# Nanobody variants against a metalloprotease

Target metalloprotease: MRIQVSRTGGFAGIARDGEVETSGRADASEWEALAEAAVGASPGGRPAGVPDGFRYRITVGDRTVDCADPRLTEAQRTLISRVLKEGA

Starting nanobody, numbered sequentially along the chain: EVQLLESGGGEVQPGGSLRLSCAASGFTVSDAPMSWYRQAPGKQREWVSKIYRDGTLLYAESVKGRFTISRDNAKNTLYLQMSSLRAEDTAVYYCATSDGDDYPGSQESYKYWGQGTLVTVKP

Computed backbone of the complex, before any changes:
């Protein structure tokens, strides 16, 4: 399962991206469960976000979800943090 | 001092149900992510289920729809309700939590583990 996160916005406007491939990982089941929870919790539509806040695009396989600070689920926040830290 | 104690394991027929408990002390179960892991004889420990601080629930694909993780803050206890049990669910089941890591991603991220409780599903 390929998991991609892009982060844009923030004060400086600097984009960051990350990607994790779960195939062959010892933690694949947990990654896949986290990714499914993150894309299943979409609030609908593109969130407007807040000034100087981050905006995120999460892609899991063929599914893409847009979300933004401050309205992230814990699953979204966890996935974003882990992918940008471990997949960058 | 953080301590975790699992209970509720036993023998059960295929298709049966069990409820595992993990009594916690030294922290509040709602203040940290908590997981269930299991280890069958001769196999590596594998992740089963996790509950985050905000109540978000995760399940391994192999148990999804059959197992339910929950917690009771008044009793400071984590639960795993298991149903539709199969022979491949036979394992020692452990609960675990991290110390300060909000995003434990693998078993190495968990510092505190219980002693385990054995679940045997007869063939």
């Amino acid at each position: 399962m390929r998991i991609q996160v892009s982060r844009t916005g923030g004060f400086a406007g600097i984009a960051r991206d990350g990607e994790v491939e779960t195939s062959g990982r010892a933690d694949a089941s947990e990654w896949e469960a986290l990714a499914e929870a993150a894309v299943g919790a979409s609030p609908g539509g593109r969130p407007a976000g807040v000034p100087d806040g981050f905006r995120y695009r999460i892609t899991v396989g063929d599914r893409t979800v847009d979300c933004a600070d401050p309205r992230l689920t814990e699953a979204q926040r966890t996935l974003i943090s882990r992918v940008l830290k471990e997949g960058a | 001092e953080v301590q975790l104690l699992e209970s509720g394991g036993g023998e059960v027929q295929p298709g049966g149900s069990l409820r595992l408990s993990c009594a916690a002390s030294g922290f509040t179960v709602s203040d940290a992510p908590m997981s269930w892991y299991r280890q069958a004889p001769g196999k590596q420990r594998e992740w089963v289920s996790k509950i985050y601080r905000d109540g978000t629930l995760l399940y391994a694909e192999s148990v999804k729809g059959r197992f339910t993780i929950s917690r009771d803050n008044a009793k400071n206890t984590l639960y795993l309700q298991m149903s539709s049990l199969r022979a491949e669910d036979t394992a020692v089941y452990y609960c675990a939590t991290s110390d300060g890591d909000d995003y434990p991603g693998s078993q190495e991220s968990y510092k505190y583990w219980g002693q385990g409780t054995l679940v045997t599903v007869k063939p």

All structures here are predicted, and the binding outcomes are computed from them rather than measured.

## CDR2 and the target's helices

True or false: the Y52R variant is predicted to bind less tightly than the starting design.

Result: True, predicted binding is weaker. The binder's Tyr52 rests against target Leu34 and Glu74, whereas the arginine variant cannot be placed reliably. A flexible, charged side chain probably replaces the ring poorly beside leucine. Tyr52 stays.

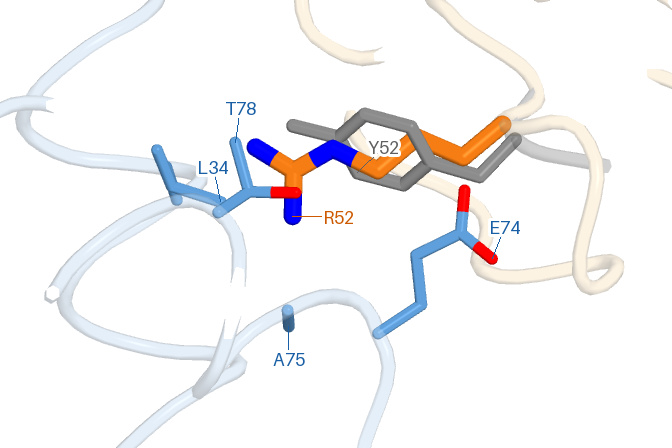
Y52R overlaid on the earlier pose, with the old side chain gray, the new one orange, and target Leu34, Glu74, Ala75 and Thr78 blue. The close-ups each come from a single predicted structure, whose polar contacts are dashed; the text follows the consensus of the predictions, so the two can differ.

How would you describe the impact of L58I on predicted binding?

Result: Positive, most likely, and L58I carries forward. Both side chains lie against target Ala33 and Leu34, so the contacts do not explain the gain. Isoleucine may fit this hydrophobic patch more snugly. Elsewhere, binder Asp102 comes near the similarly charged target Glu74.

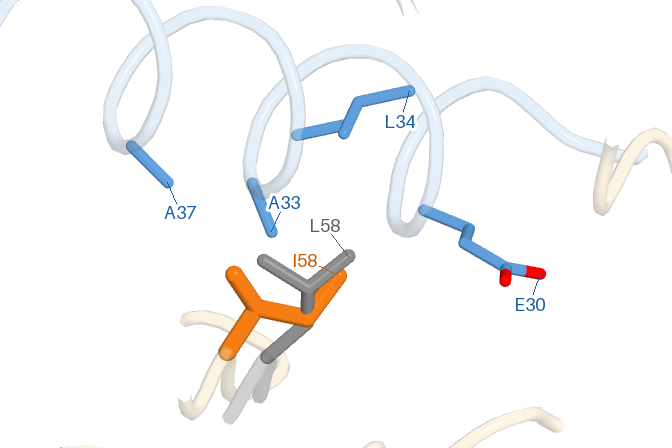
L58I beside target Glu30, Ala33, Leu34 and Ala37.

How does the T56S variant fare against the best design so far?

Result: It is predicted to fare far worse. Binder Thr56 only grazes target Ala37 and Ala75, yet serine leaves the binding arrangement uncertain. Such light contacts cannot explain the loss, though threonine's methyl group may help shape CDR2. Thr56 stays.

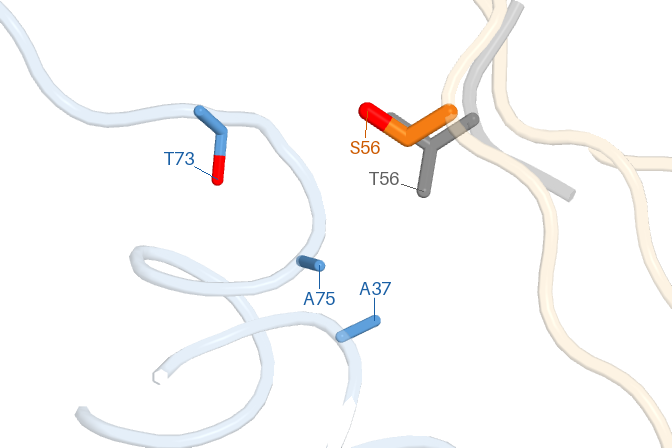
T56S beside target Ala37, Thr73 and Ala75.

## CDR3 near target Arg82

Does the nanobody bind the target better with Y103I?

Result: No, it is predicted to bind far worse. In the best design so far, Tyr103 leans on target Arg82; with isoleucine, no dependable complex emerges. Branching close to the backbone may be awkward here. Tyr103 stays.

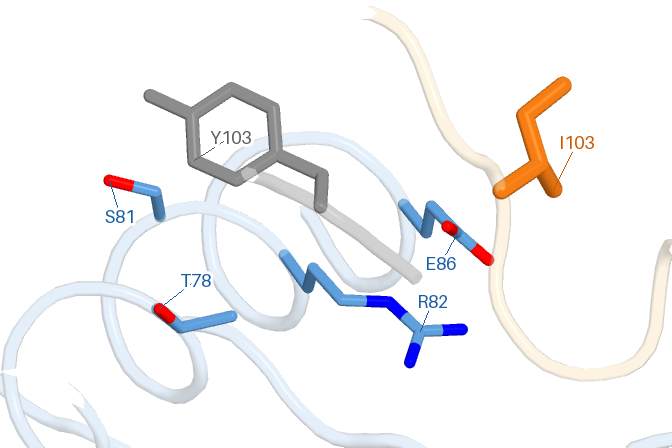
Y103I overlaid on the earlier pose, with target Thr78, Ser81, Arg82 and Glu86.

Would leaving G105V out of the panel mean missing a better binder?

Result: Yes, it is predicted to bind better and carries forward. Binder Gly105 merely brushes target Asp27 and Arg82, while valine settles against Trp31 and Arg82, probably burying more nonpolar surface. Binder Tyr103 gains contact with target Arg77 and a backbone hydrogen bond to Arg82. Binder Ser106 now meets target Asp27, and the like-charge pairing of binder Asp102 with target Glu74 disappears.

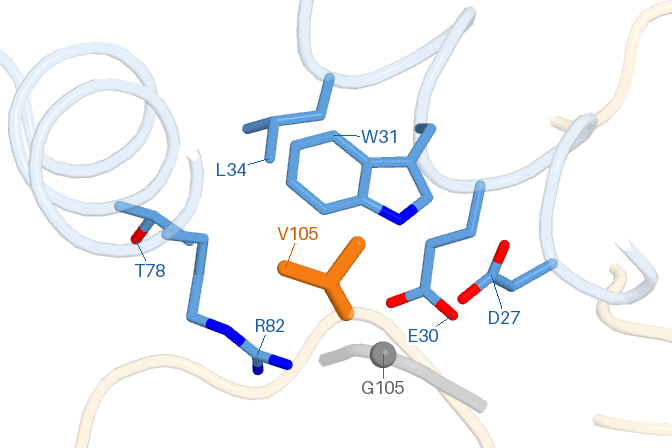
G105V beside target Asp27, Trp31 and Arg82.

Evaluate V105H: better binder, worse binder, or equivalent?

Result: A worse binder, by prediction. Histidine keeps valine's contacts with target Trp31 and Arg82 and adds hydrogen bonds to Arg82 and Glu86, but binder Tyr103 loses its backbone bond to Arg82. The site seems to prefer an aliphatic side chain to a polar ring. Val105 stays.

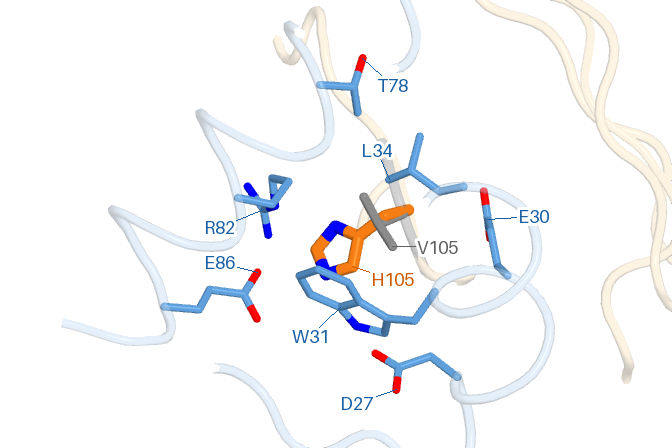
V105H beside target Trp31, Arg82 and Glu86.

## Around the three binding loops

True or false: the S30G variant is predicted to bind less tightly than the best design so far.

Result: False; predicted binding is roughly equal. Neither serine nor glycine makes lasting contact with the target from this CDR1 position, which probably explains the tolerance. The binder keeps Ser30.

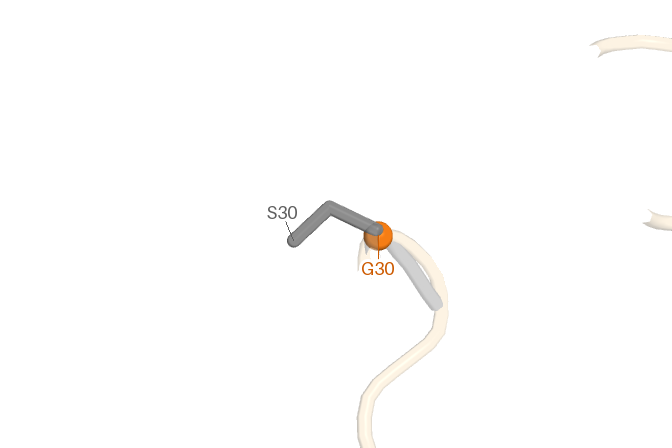
S30G, with no target residue near enough to draw.

What impact does Y103S have on predicted binding?

Result: Negligible, most likely. Binder Tyr103 lies along target Arg77, Thr78, Ser81 and Arg82, with a backbone hydrogen bond to the last. Serine keeps only the Thr78 contact, while binder Val105 gains one with target Glu30, perhaps compensating. The ring appears dispensable in this design, so its loss alone may not explain Y103I. Tyr103 is retained.

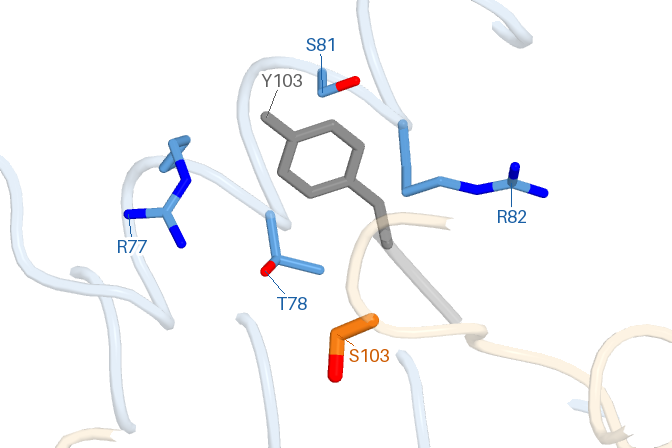
Y103S beside target Arg77, Thr78, Ser81 and Arg82.

How does S106H fare compared with the best design so far?

Result: It fares worse in the prediction. Like serine, histidine touches target Asp27, and it adds hydrogen bonds to Arg82 and Glu86. However, binder Tyr103 loses its backbone bond to Arg82, suggesting that the larger side chain shifts CDR3. Ser106 stays.

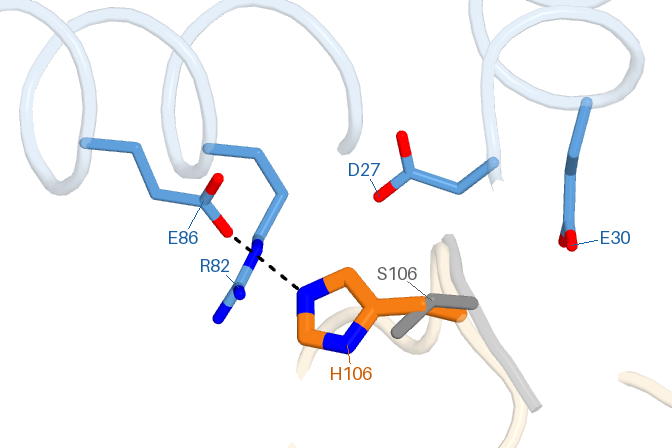
S106H beside target Asp27, Glu30, Arg82 and Glu86.

Does D54N make the nanobody bind better?

Result: No, predicted binding is far worse. Binder Asp54, in CDR2, nestles against target Glu74 and forms hydrogen bonds involving the backbone of each, despite their shared negative charge. Asparagine would remove that repulsion, yet this variant has no reliable placement. Aspartate may be needed to hold the local hydrogen-bond geometry, and it stays.

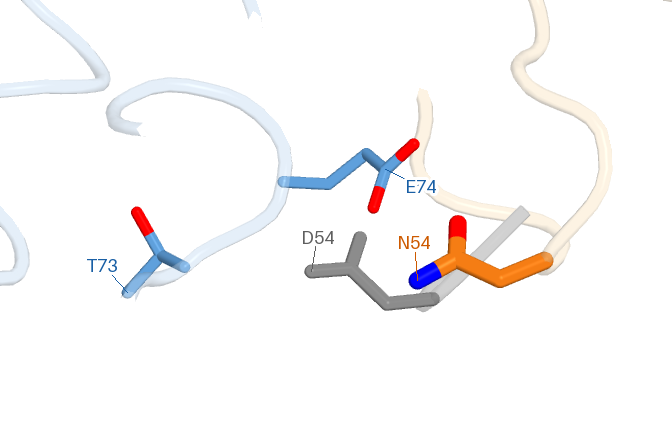
D54N beside target Thr73 and Glu74.

If S106Y were left off the panel, would a better binder be missed?

Result: No, predicted binding declines. Tyrosine trades serine's contact with target Asp27 for contact with Arg82 and a hydrogen bond to Glu86. As with histidine, the bulk may cost more than the new bond returns. Ser106 stays.

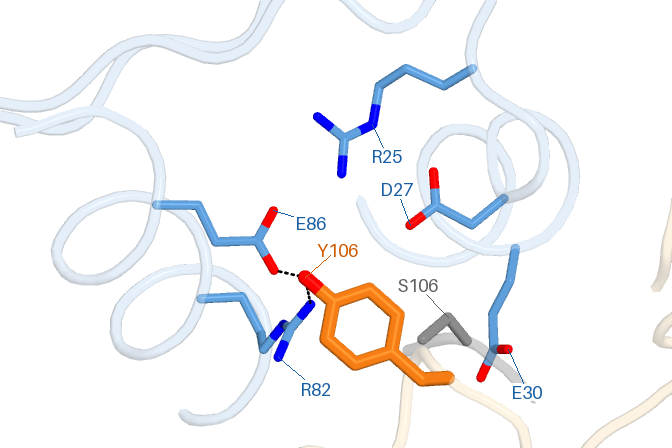
S106Y beside target Asp27, Arg82 and Glu86.

Evaluate D101K: better, worse, or equivalent?

Result: Equivalent in predicted binding. Binder Asp101, in CDR3, only skims target Arg82, and lysine finds no consistent partner. The position seems too peripheral for charge reversal to matter. Asp101 stays.

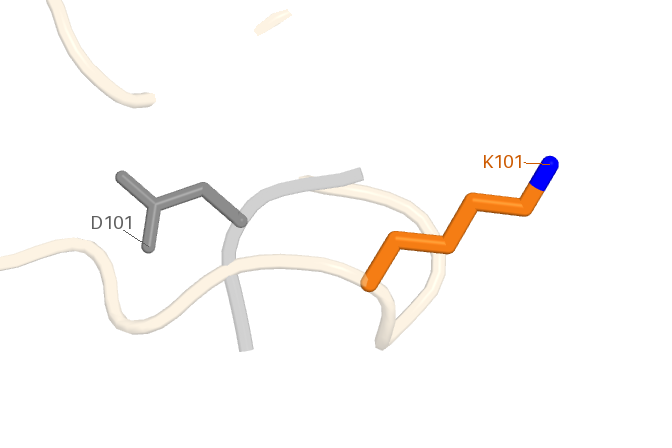
D101K, with the earlier binder overlaid on the new pose and no target residue near enough to draw.

## CDR3 and the target's helices

True or false: the V105I variant is predicted to bind less tightly than the best design so far.

Result: False; it is predicted to bind more tightly and carries forward. Isoleucine keeps the contacts with target Trp31 and Arg82, reaches Glu30, Leu34 and Thr78, and adds a backbone hydrogen bond to Arg82. Its extra carbon probably fills the space between the helices better. Binder Ser106 also gains a hydrogen bond to target Asp27 and a backbone bond to Glu30.

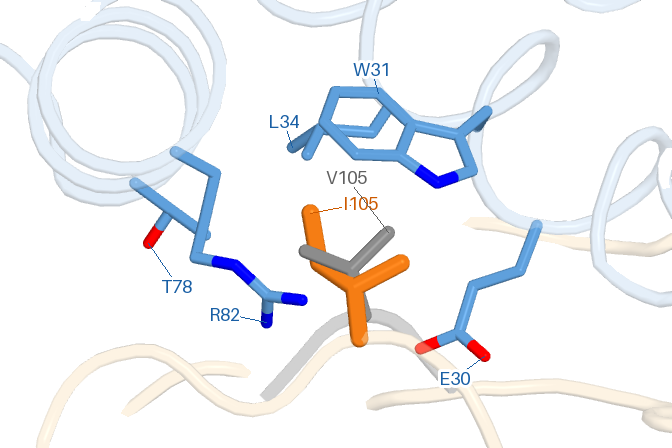
V105I among target Glu30, Trp31, Leu34, Thr78 and Arg82.

How would you describe the effect of S106G on predicted binding?

Result: Positive, most likely, and the substitution carries forward. Glycine gives up serine's contact and hydrogen bond with target Asp27 but keeps the backbone bond to Glu30, which binder Tyr110 now rests against. Having no side chain may let the loop settle more comfortably.

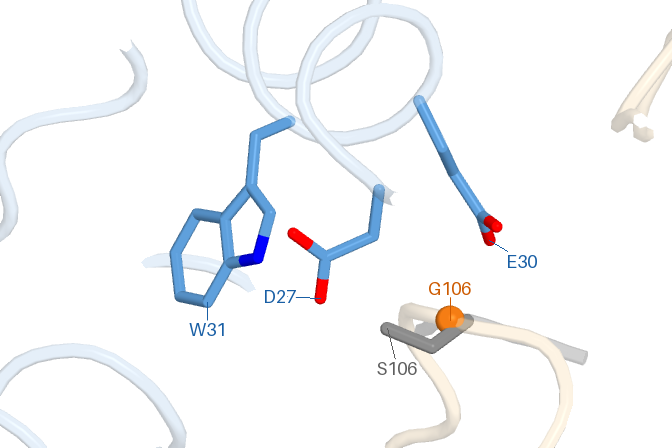
S106G beside target Asp27, Glu30 and Trp31.

How does the Y103F variant fare next to the best design so far?

Result: It is predicted to fare about equally. Phenylalanine preserves the contacts with target Arg77, Thr78, Ser81 and Arg82, including the backbone bond to Arg82. Tyrosine's hydroxyl therefore seems to add little. Tyr103 stays.

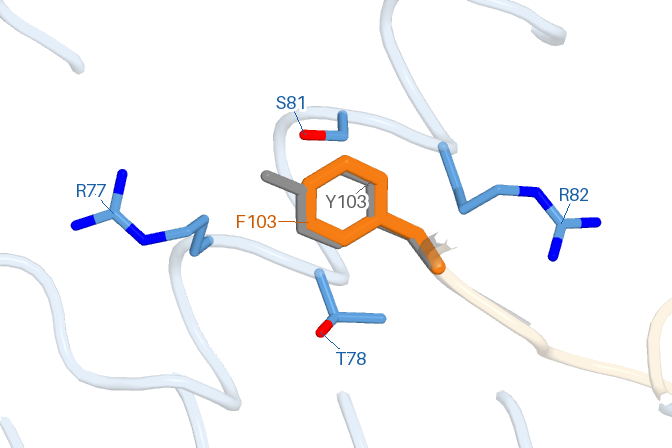
Y103F beside target Arg77, Thr78, Ser81 and Arg82.

Does the nanobody bind the target better with G106Y?

Result: No, it is predicted to bind far worse. Tyrosine touches target Asp27 and Glu86, hydrogen-bonding to the latter, but glycine's backbone bond to Glu30 is gone. Binder Tyr103 and Ile105 both lose their backbone bonds to target Arg82, and Ile105 parts from target Thr78. The ring probably pushes CDR3 out of position. Gly106 stays.

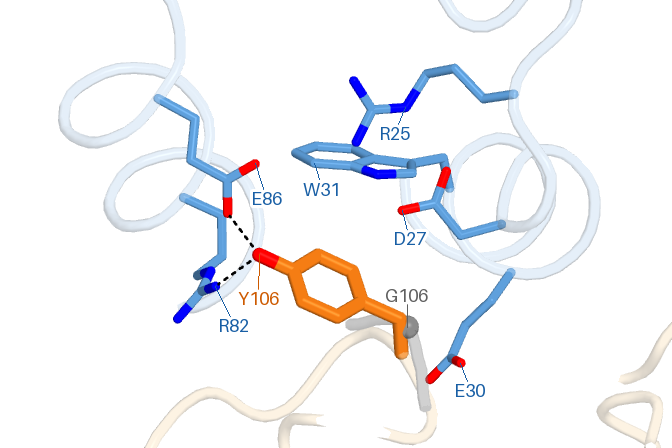
G106Y beside target Asp27, Glu30, Arg82 and Glu86.

## The whole interface

The best design overall differs from the start by L58I, G105I and S106G, and it is predicted to bind far better.

Its sequence: EVQLLESGGGEVQPGGSLRLSCAASGFTVSDAPMSWYRQAPGKQREWVSKIYRDGTLIYAESVKGRFTISRDNAKNTLYLQMSSLRAEDTAVYYCATSDGDDYPIGQESYKYWGQGTLVTVKP

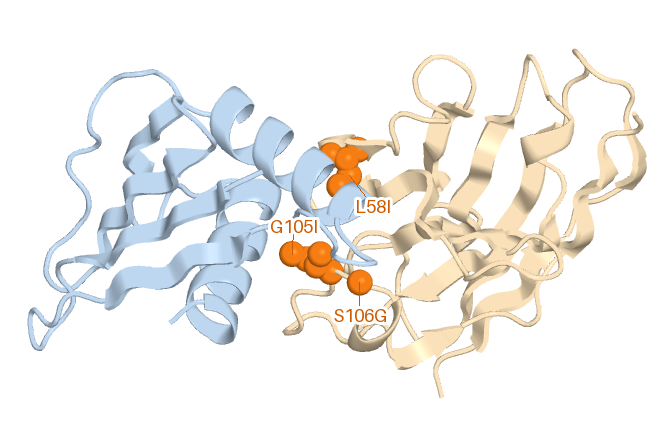
The final complex, with the target pale blue, the binder pale orange and side chains that differ from the start as orange spheres.

In this confidently predicted interface, the nanobody covers two helical stretches of the target. Target Glu30 receives a salt bridge from binder Lys50 and hydrogen bonds from Tyr37, Tyr110 and the Gly106 backbone. Binder Trp47 covers target Ser29, Glu30 and Ala33, while binder Arg53 forms a salt bridge with target Glu74. Among these binder positions, only 106 is tested by substitution.

In CDR3, the predictions favor a branched hydrophobic side chain at 105, preferably isoleucine, against target Trp31, Leu34 and Thr78, followed by glycine at 106. Position 103 accepts tyrosine, phenylalanine or serine in the designs where each is tried. In CDR2, they favor Ile58 on the target's Ala33 and Leu34 patch, an aromatic Tyr52, Asp54 beside target Glu74, and threonine at 56.

The predictions disfavor bulky rings at binder position 106, histidine at 105, isoleucine at 103, arginine at 52, and even the conservative D54N and T56S. Extra hydrogen bonds are no guarantee either: every variant that gains one to target Glu86 is predicted to bind worse. A close hydrophobic fit, with room for the CDR3 backbone to reach target Glu30 and Arg82, appears to matter more.